Minibinder design against an archaeal ArsR-type helix-turn-helix protein

The binder covered a mostly helical surface of the target, an archaeal protein containing an ArsR-type helix-turn-helix domain, where nonpolar side chains lay among acidic and basic ones. All structures and effects on binding described here came from a model, with nothing measured in the laboratory.

Target sequence: MFDADNQMMFELESRRRIYEIVTQNAGIHFREVERKSRLSVAVTKHNLDYLTKHDIIKSERDGRNLRYYPLHFNLQNTKIMNLLRQEGIRKILLCMLSKDRTFFSNIVKSTGLSASTVSEHLKRLEEKNIIKPHNKDNKTYYSLIINKNDLVRLLIAYRESFLDRLVDRIIDTWEF

Starting binder, 63 residues: SIRELLREILSYLWDIYEIAFAMSMSKNKSKEYGESKLRRIIELAEDARRVAEELIEEIRRRQ

Mutations always refer to the binder. Each design was made from, and compared with, the best one so far, called the working design. The model could not place the starting binder reliably, so its contacts were unknown.

Design 1. L6E/A22S put polar side chains at two nonpolar positions in the binder's first helix. Predicted binding was reduced, and the placement stayed uncertain. Lost hydrophobic surface may have mattered, but no contacts could confirm this.

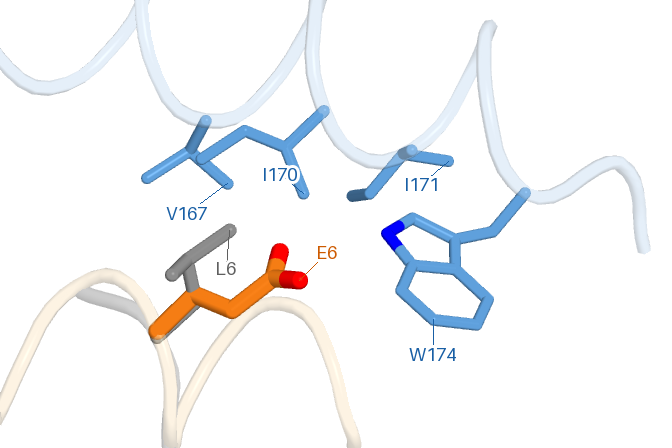
L6E near target V167, I170, I171 and W174, with the old binder laid onto the new pose, the old side chain gray, the new one orange and target residues blue. Only one of the repeated predictions is pictured each time, with dashes for its possible hydrogen bonds; the text follows the consensus of the predictions, so the two can differ.

Design 2. R7V/L44K removed a positive charge from the first helix and added one to the second. By the model, this variant was less likely to bind. It had no dependable pose from which to read a cause.

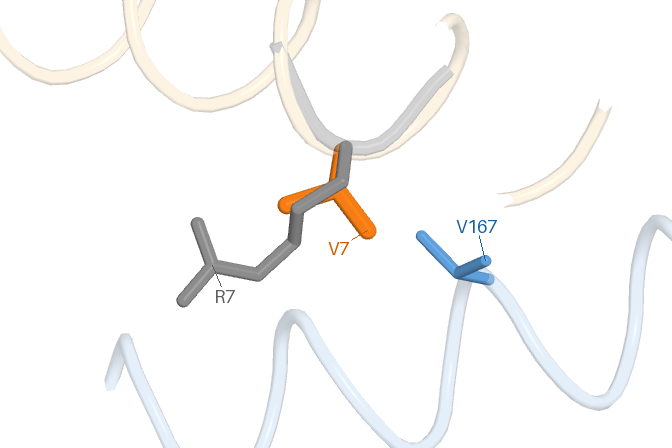
R7V near target V167, with the old binder laid onto the new pose.

Design 3. D15L/K37G replaced an acid in the first helix and a lysine in the second. The pair reduced predicted binding and left the pose unresolved. Glycine tends to loosen helices, although the lost charges could also have been responsible.

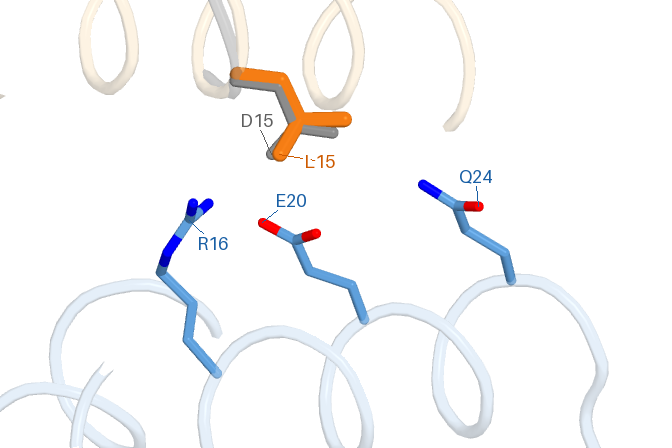
D15L near target R16, E20 and Q24, with the old binder laid onto the new pose.

Design 4. R7K/R40L exchanged an arginine in each helix, keeping the charge only at position 7. Predicted binding fell. With the binder still not reliably placed, the loss could not be traced to either site.

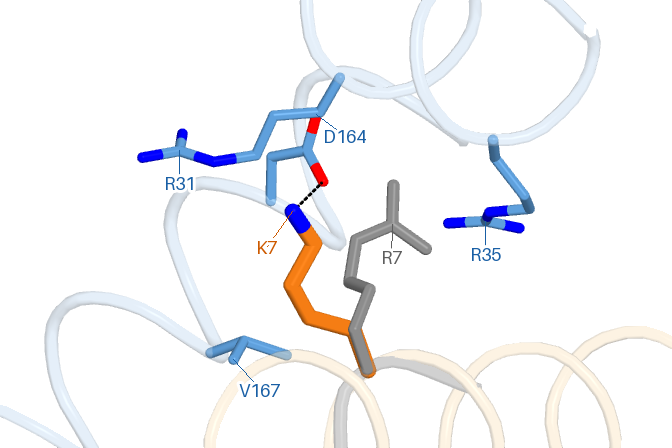
R7K near target R31, R35, D164 and V167, with the old binder laid onto the new pose.

Design 5. R7Y/Y17E made the first helix more negative at two positions whose partners were unknown. The model rated it less likely to bind, and no trustworthy contacts emerged to explain why. The starting sequence remained the working design.

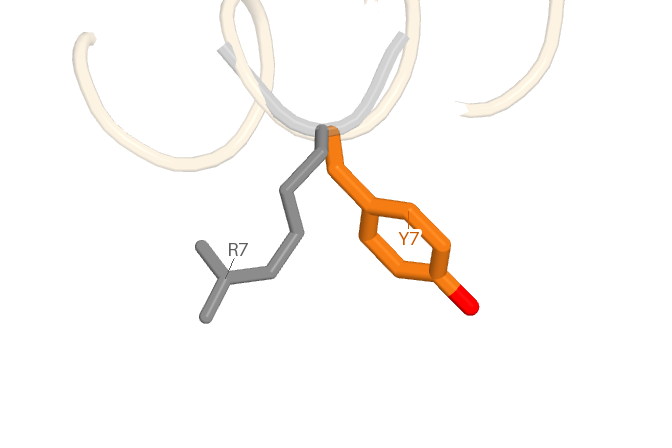
R7Y, with the old binder laid onto the new pose and no target residue close enough to draw.

Design 6. E18Q/M25I neutralized an acid and replaced a flexible methionine with a branched side chain, both in the first helix. Predicted binding improved, and this became the working design. A credible pose appeared, with I25 resting against target S110 and T111 and Q18 lacking a consistent partner. The isoleucine may have anchored that end of the helix, though removing the charge could also have helped.

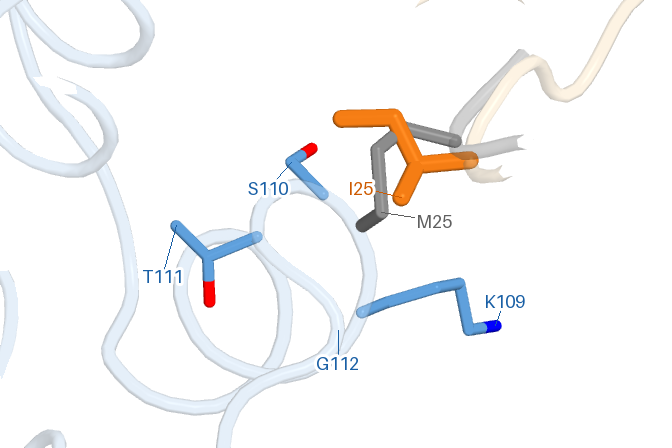
M25I near target K109, S110, T111 and G112, with the old binder laid onto the new pose.

Design 7. F21S/Y33R replaced a phenylalanine that lay against target K91 and a second-helix tyrosine with no consistent target contact. Predicted binding was greatly reduced, and the pose became uncertain. Serine probably could not cover the nonpolar stem of that lysine as the ring had, though Y33R may have contributed.

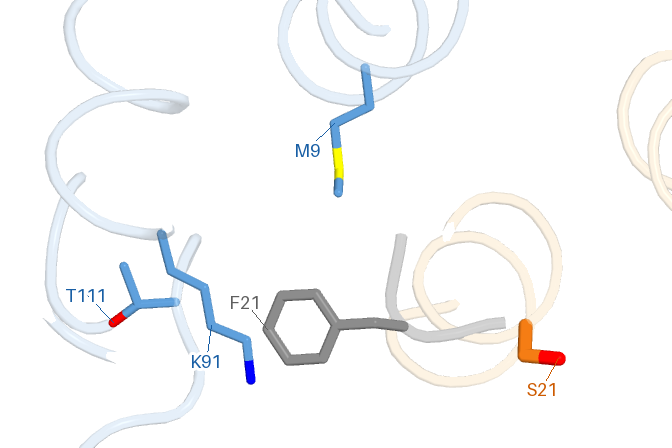
F21S near target M9, K91 and T111, with the variant laid onto the earlier pose.

Design 8. L10F/R40Y introduced two aromatic rings. L10 had nestled against target L166 and V167, while R40 had no regular partner. The variant was less likely to bind, by the model, and could not be placed securely. A rigid ring may have fitted the leucine's site poorly.

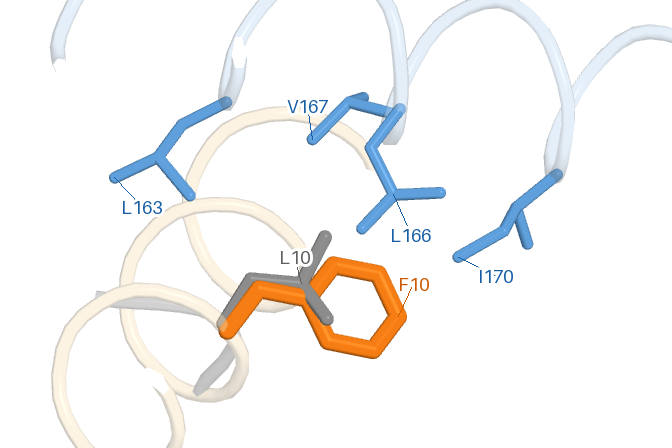
L10F near target L163, L166, V167 and I170, with the variant laid onto the earlier pose.

Design 9. F21W/I25K altered the binder's contacts with target K91 and with target S110 and T111, respectively. Predicted binding was reduced, and no clear pose survived. Either the larger ring or a charge at a packing position could have disturbed this end of the interface.

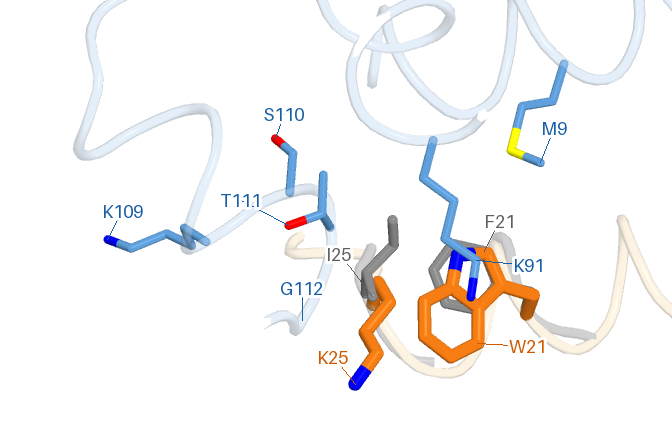
F21W/I25K near target M9, K91, S110 and T111, with the variant laid onto the earlier pose.

Design 10. R7Y/N28D changed a first-helix arginine and a loop asparagine that had no consistent partner. Despite lying near the like-charged target R159, R7 had formed salt bridges with target E160 and D164, hydrogen-bonded to the E160 backbone and leaned on L163 and V167. Predicted binding dropped sharply, and the placement became unreliable. Tyrosine cannot form salt bridges, making their loss a likely cause.

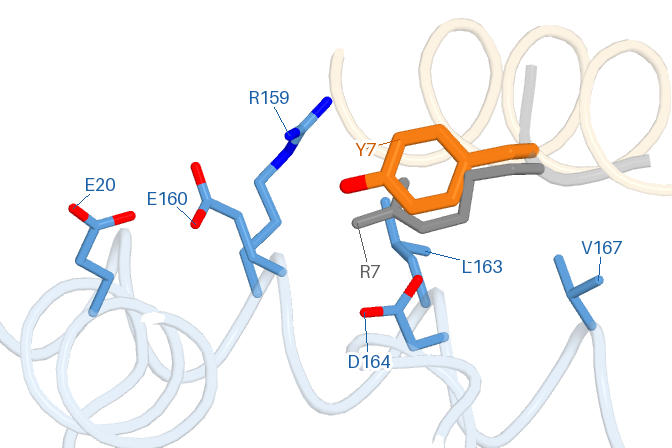
R7Y near target E20, R159, E160, L163, D164 and V167.

Design 11. Q18P/A22R changed two first-helix residues, neither in regular contact with the target. By the model, binding became far less likely, and the pose dissolved into uncertainty. Proline breaks helical hydrogen bonding and may have distorted the main binding helix, while arginine added bulk and charge a turn away.

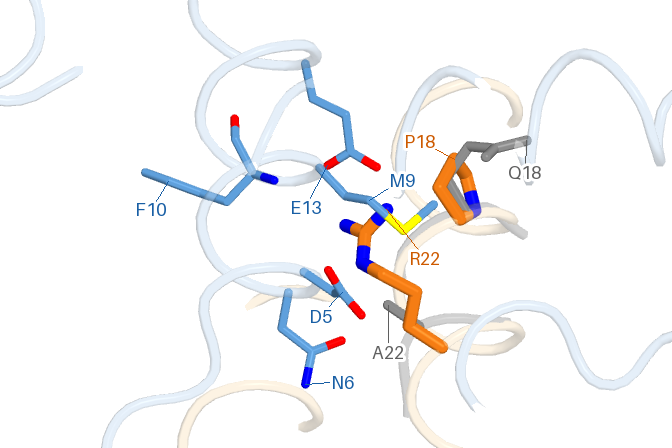
Q18P/A22R near target D5, N6, M9, F10 and E13, with the variant laid onto the earlier pose.

Design 12. R7Y/K27D removed the arginine that bridged target E160 and D164, and reversed the charge of a loop lysine near target K99. Predicted binding was reduced, with no dependable pose. Any relief of repulsion in the loop apparently failed to make up for the lost arginine.

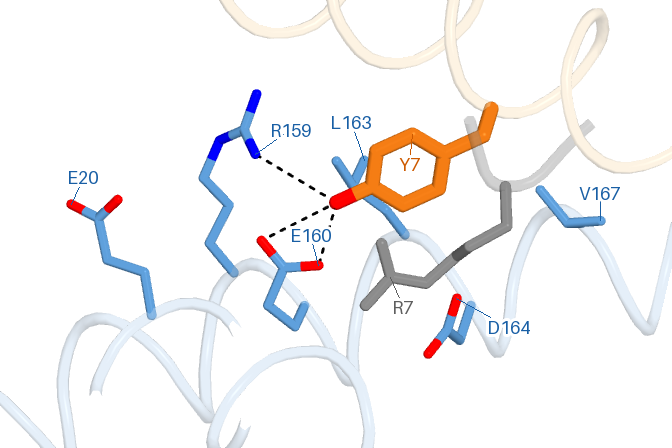
R7Y beside target E20, R159, E160, L163, D164 and V167.

Design 13. Y17K/E43S replaced a tyrosine that touched and hydrogen-bonded to target E87, and a second-helix glutamate with no regular partner. The model found this variant more likely to bind, and it became the working design. K17 formed a salt bridge with E87, and the pose shifted. Binder L6 reached target F176, F21 reached target L94, and I25 traded target T111 for C95. The charge pair and new nonpolar packing plausibly explained the gain, though E43S was not tested separately.

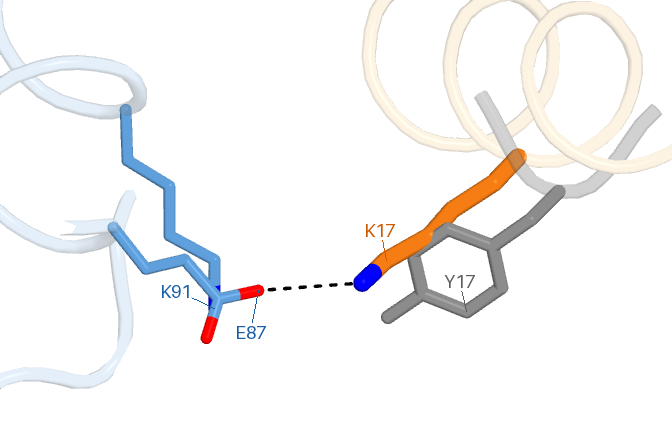
Y17K near target E87 and K91.

Design 14. D15N/R39E neutralized an aspartate paired with target R159 and reversed a second-helix charge that had no consistent target contact. A large reduction in predicted binding followed, and the binder could no longer be placed reliably. Asparagine keeps aspartate's shape without its charge, which suggested that the salt bridge mattered, although R39E could share the blame.

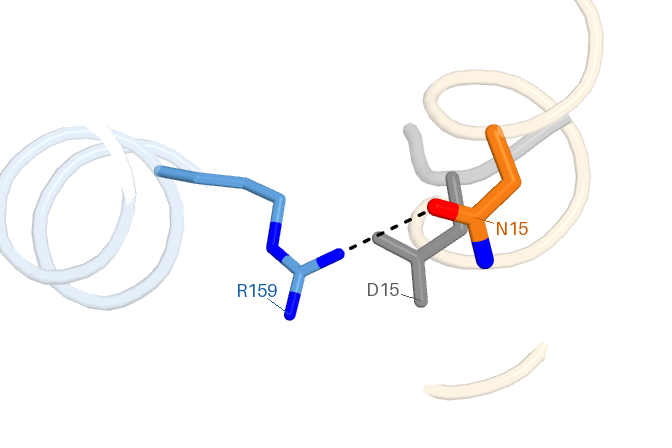
D15N near target R159.

Design 15. L10M/F21L replaced the leucine against target L166 and V167 and the phenylalanine against target K91 and L94. Predicted binding declined. In a shifted pose, M10 kept its partners and added target I170, but L21 only grazed target E87. Binder I25 lost target C95, and the backbone hydrogen bond from binder S11 to target R159 disappeared. Losing the ring's packing seemed the likelier cause.

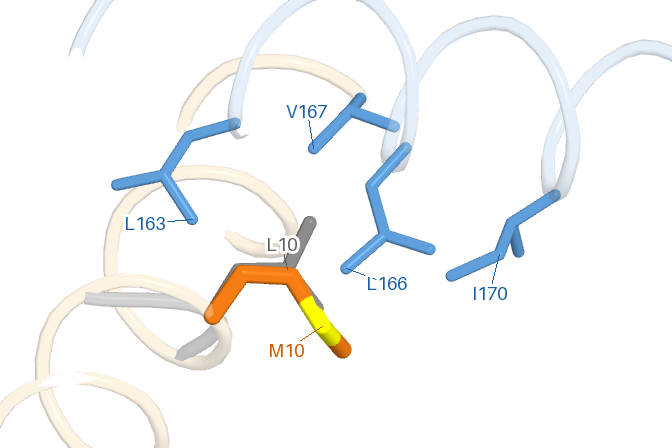
L10M near target L163, L166, V167 and I170, with the old binder laid onto the new pose.

Design 16. R7Y/R40Q removed the arginine paired with target E160 and D164, along with another that had no regular partner. The model judged binding much less likely and gave no secure pose. R7Y had now accompanied losses with several different companion mutations, which pointed to a need for the arginine without isolating it.

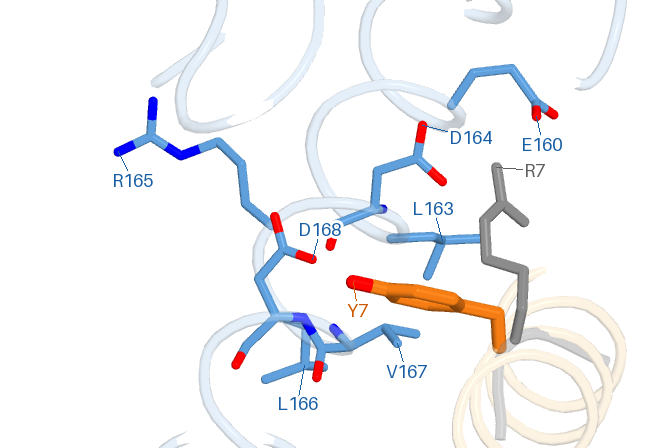
R7Y near target E160, L163, D164 and V167, with the variant laid onto the earlier pose.

Design 17. L6M/Q18R changed a leucine seated among target V167, I170, I171 and F176, and a glutamine that brushed target L94. Predicted binding was greatly reduced. M6 retained only I170 and F176, R18 found no lasting partner, and binder K27 came close to the like-charged target K99. Unbranched methionine probably filled the patch less well, and charge repulsion may have added to the cost.

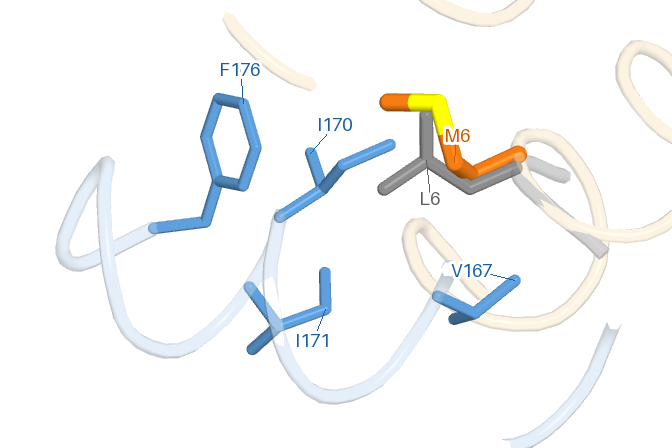
L6M near target V167, I170, I171 and F176.

Design 18. A22L/S24T enlarged two small residues late in the first helix, neither of which had a consistent target contact. This improved predicted binding and gave a new working design. The pose shifted, with L22 settling against target M9 and T24 just brushing target S110. Leucine probably supplied a hydrophobic contact beyond alanine's reach, one less suited to the serine and arginine tried earlier, though S24T may have helped.

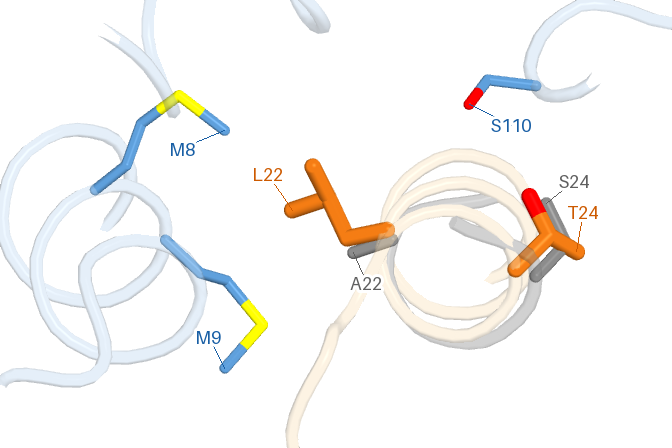
A22L/S24T near target M8, M9 and S110, with the old binder laid onto the new pose.

Design 19. Y12H/D15N replaced a tyrosine with no regular target partner and the aspartate that now bridged target R16 and R159. The variant was far less likely to bind, by the model, and its placement was uncertain. This repeated the large loss seen with D15N in design 14, again implicating the negative charge.

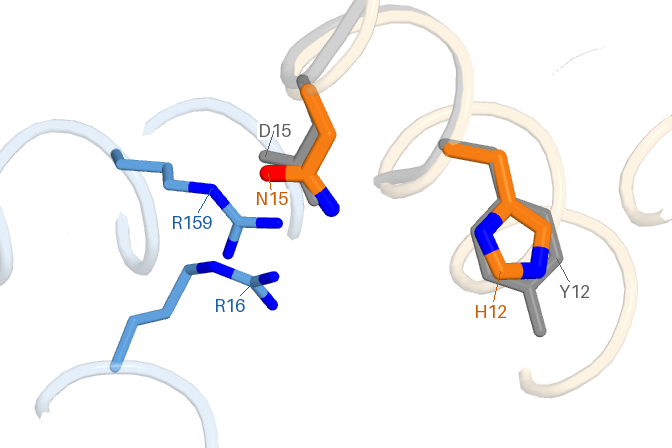
Y12H/D15N near target R16 and R159, with the variant laid onto the earlier pose.

The best overall was design 18, carrying Y17K/E18Q/A22L/S24T/M25I/E43S. Its predicted binding was greatly improved over the start, and its interface was modelled with confidence.

Final binder: SIRELLREILSYLWDIKQIAFLMTISKNKSKEYGESKLRRIISLAEDARRVAEELIEEIRRRQ

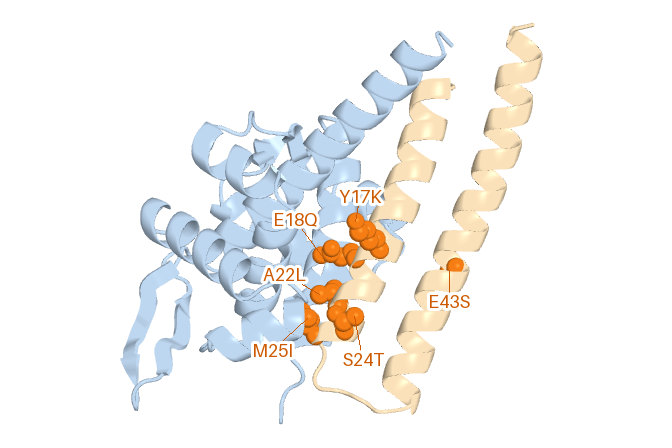
The whole final complex, with the target pale blue, the binder pale orange and side chains that differ from the start as orange spheres.

For this target, the predictions favored a long first helix with nonpolar side chains along its length. Binder L6 and L10 covered the patch around target V167 and I170, and W14, never varied, lay against target Y158, R159 and F162. Farther along, the favored residues were phenylalanine at 21 against target K91 and L94, leucine at 22 against target M9, and isoleucine at 25 against target L94 and C95.

The predictions also favored matched charges beside that packing: arginine at binder position 7 for target E20, E160 and D164, aspartate at 15 for target R16 and R159, and lysine at 17 for target E87. In the final model, the binder's loop added hydrogen bonds to target D3 and D5, while second-helix K37 hydrogen-bonded to target N6 and R40 paired with target E13.

The model disfavored designs that removed the charge at 7 or 15, replaced L6, L10 or F21, put lysine at 25, or placed proline within the first helix. Because mutations always came in pairs, each preference for a single position remained an inference, best supported where different pairings agreed, as at 7, 15 and 21.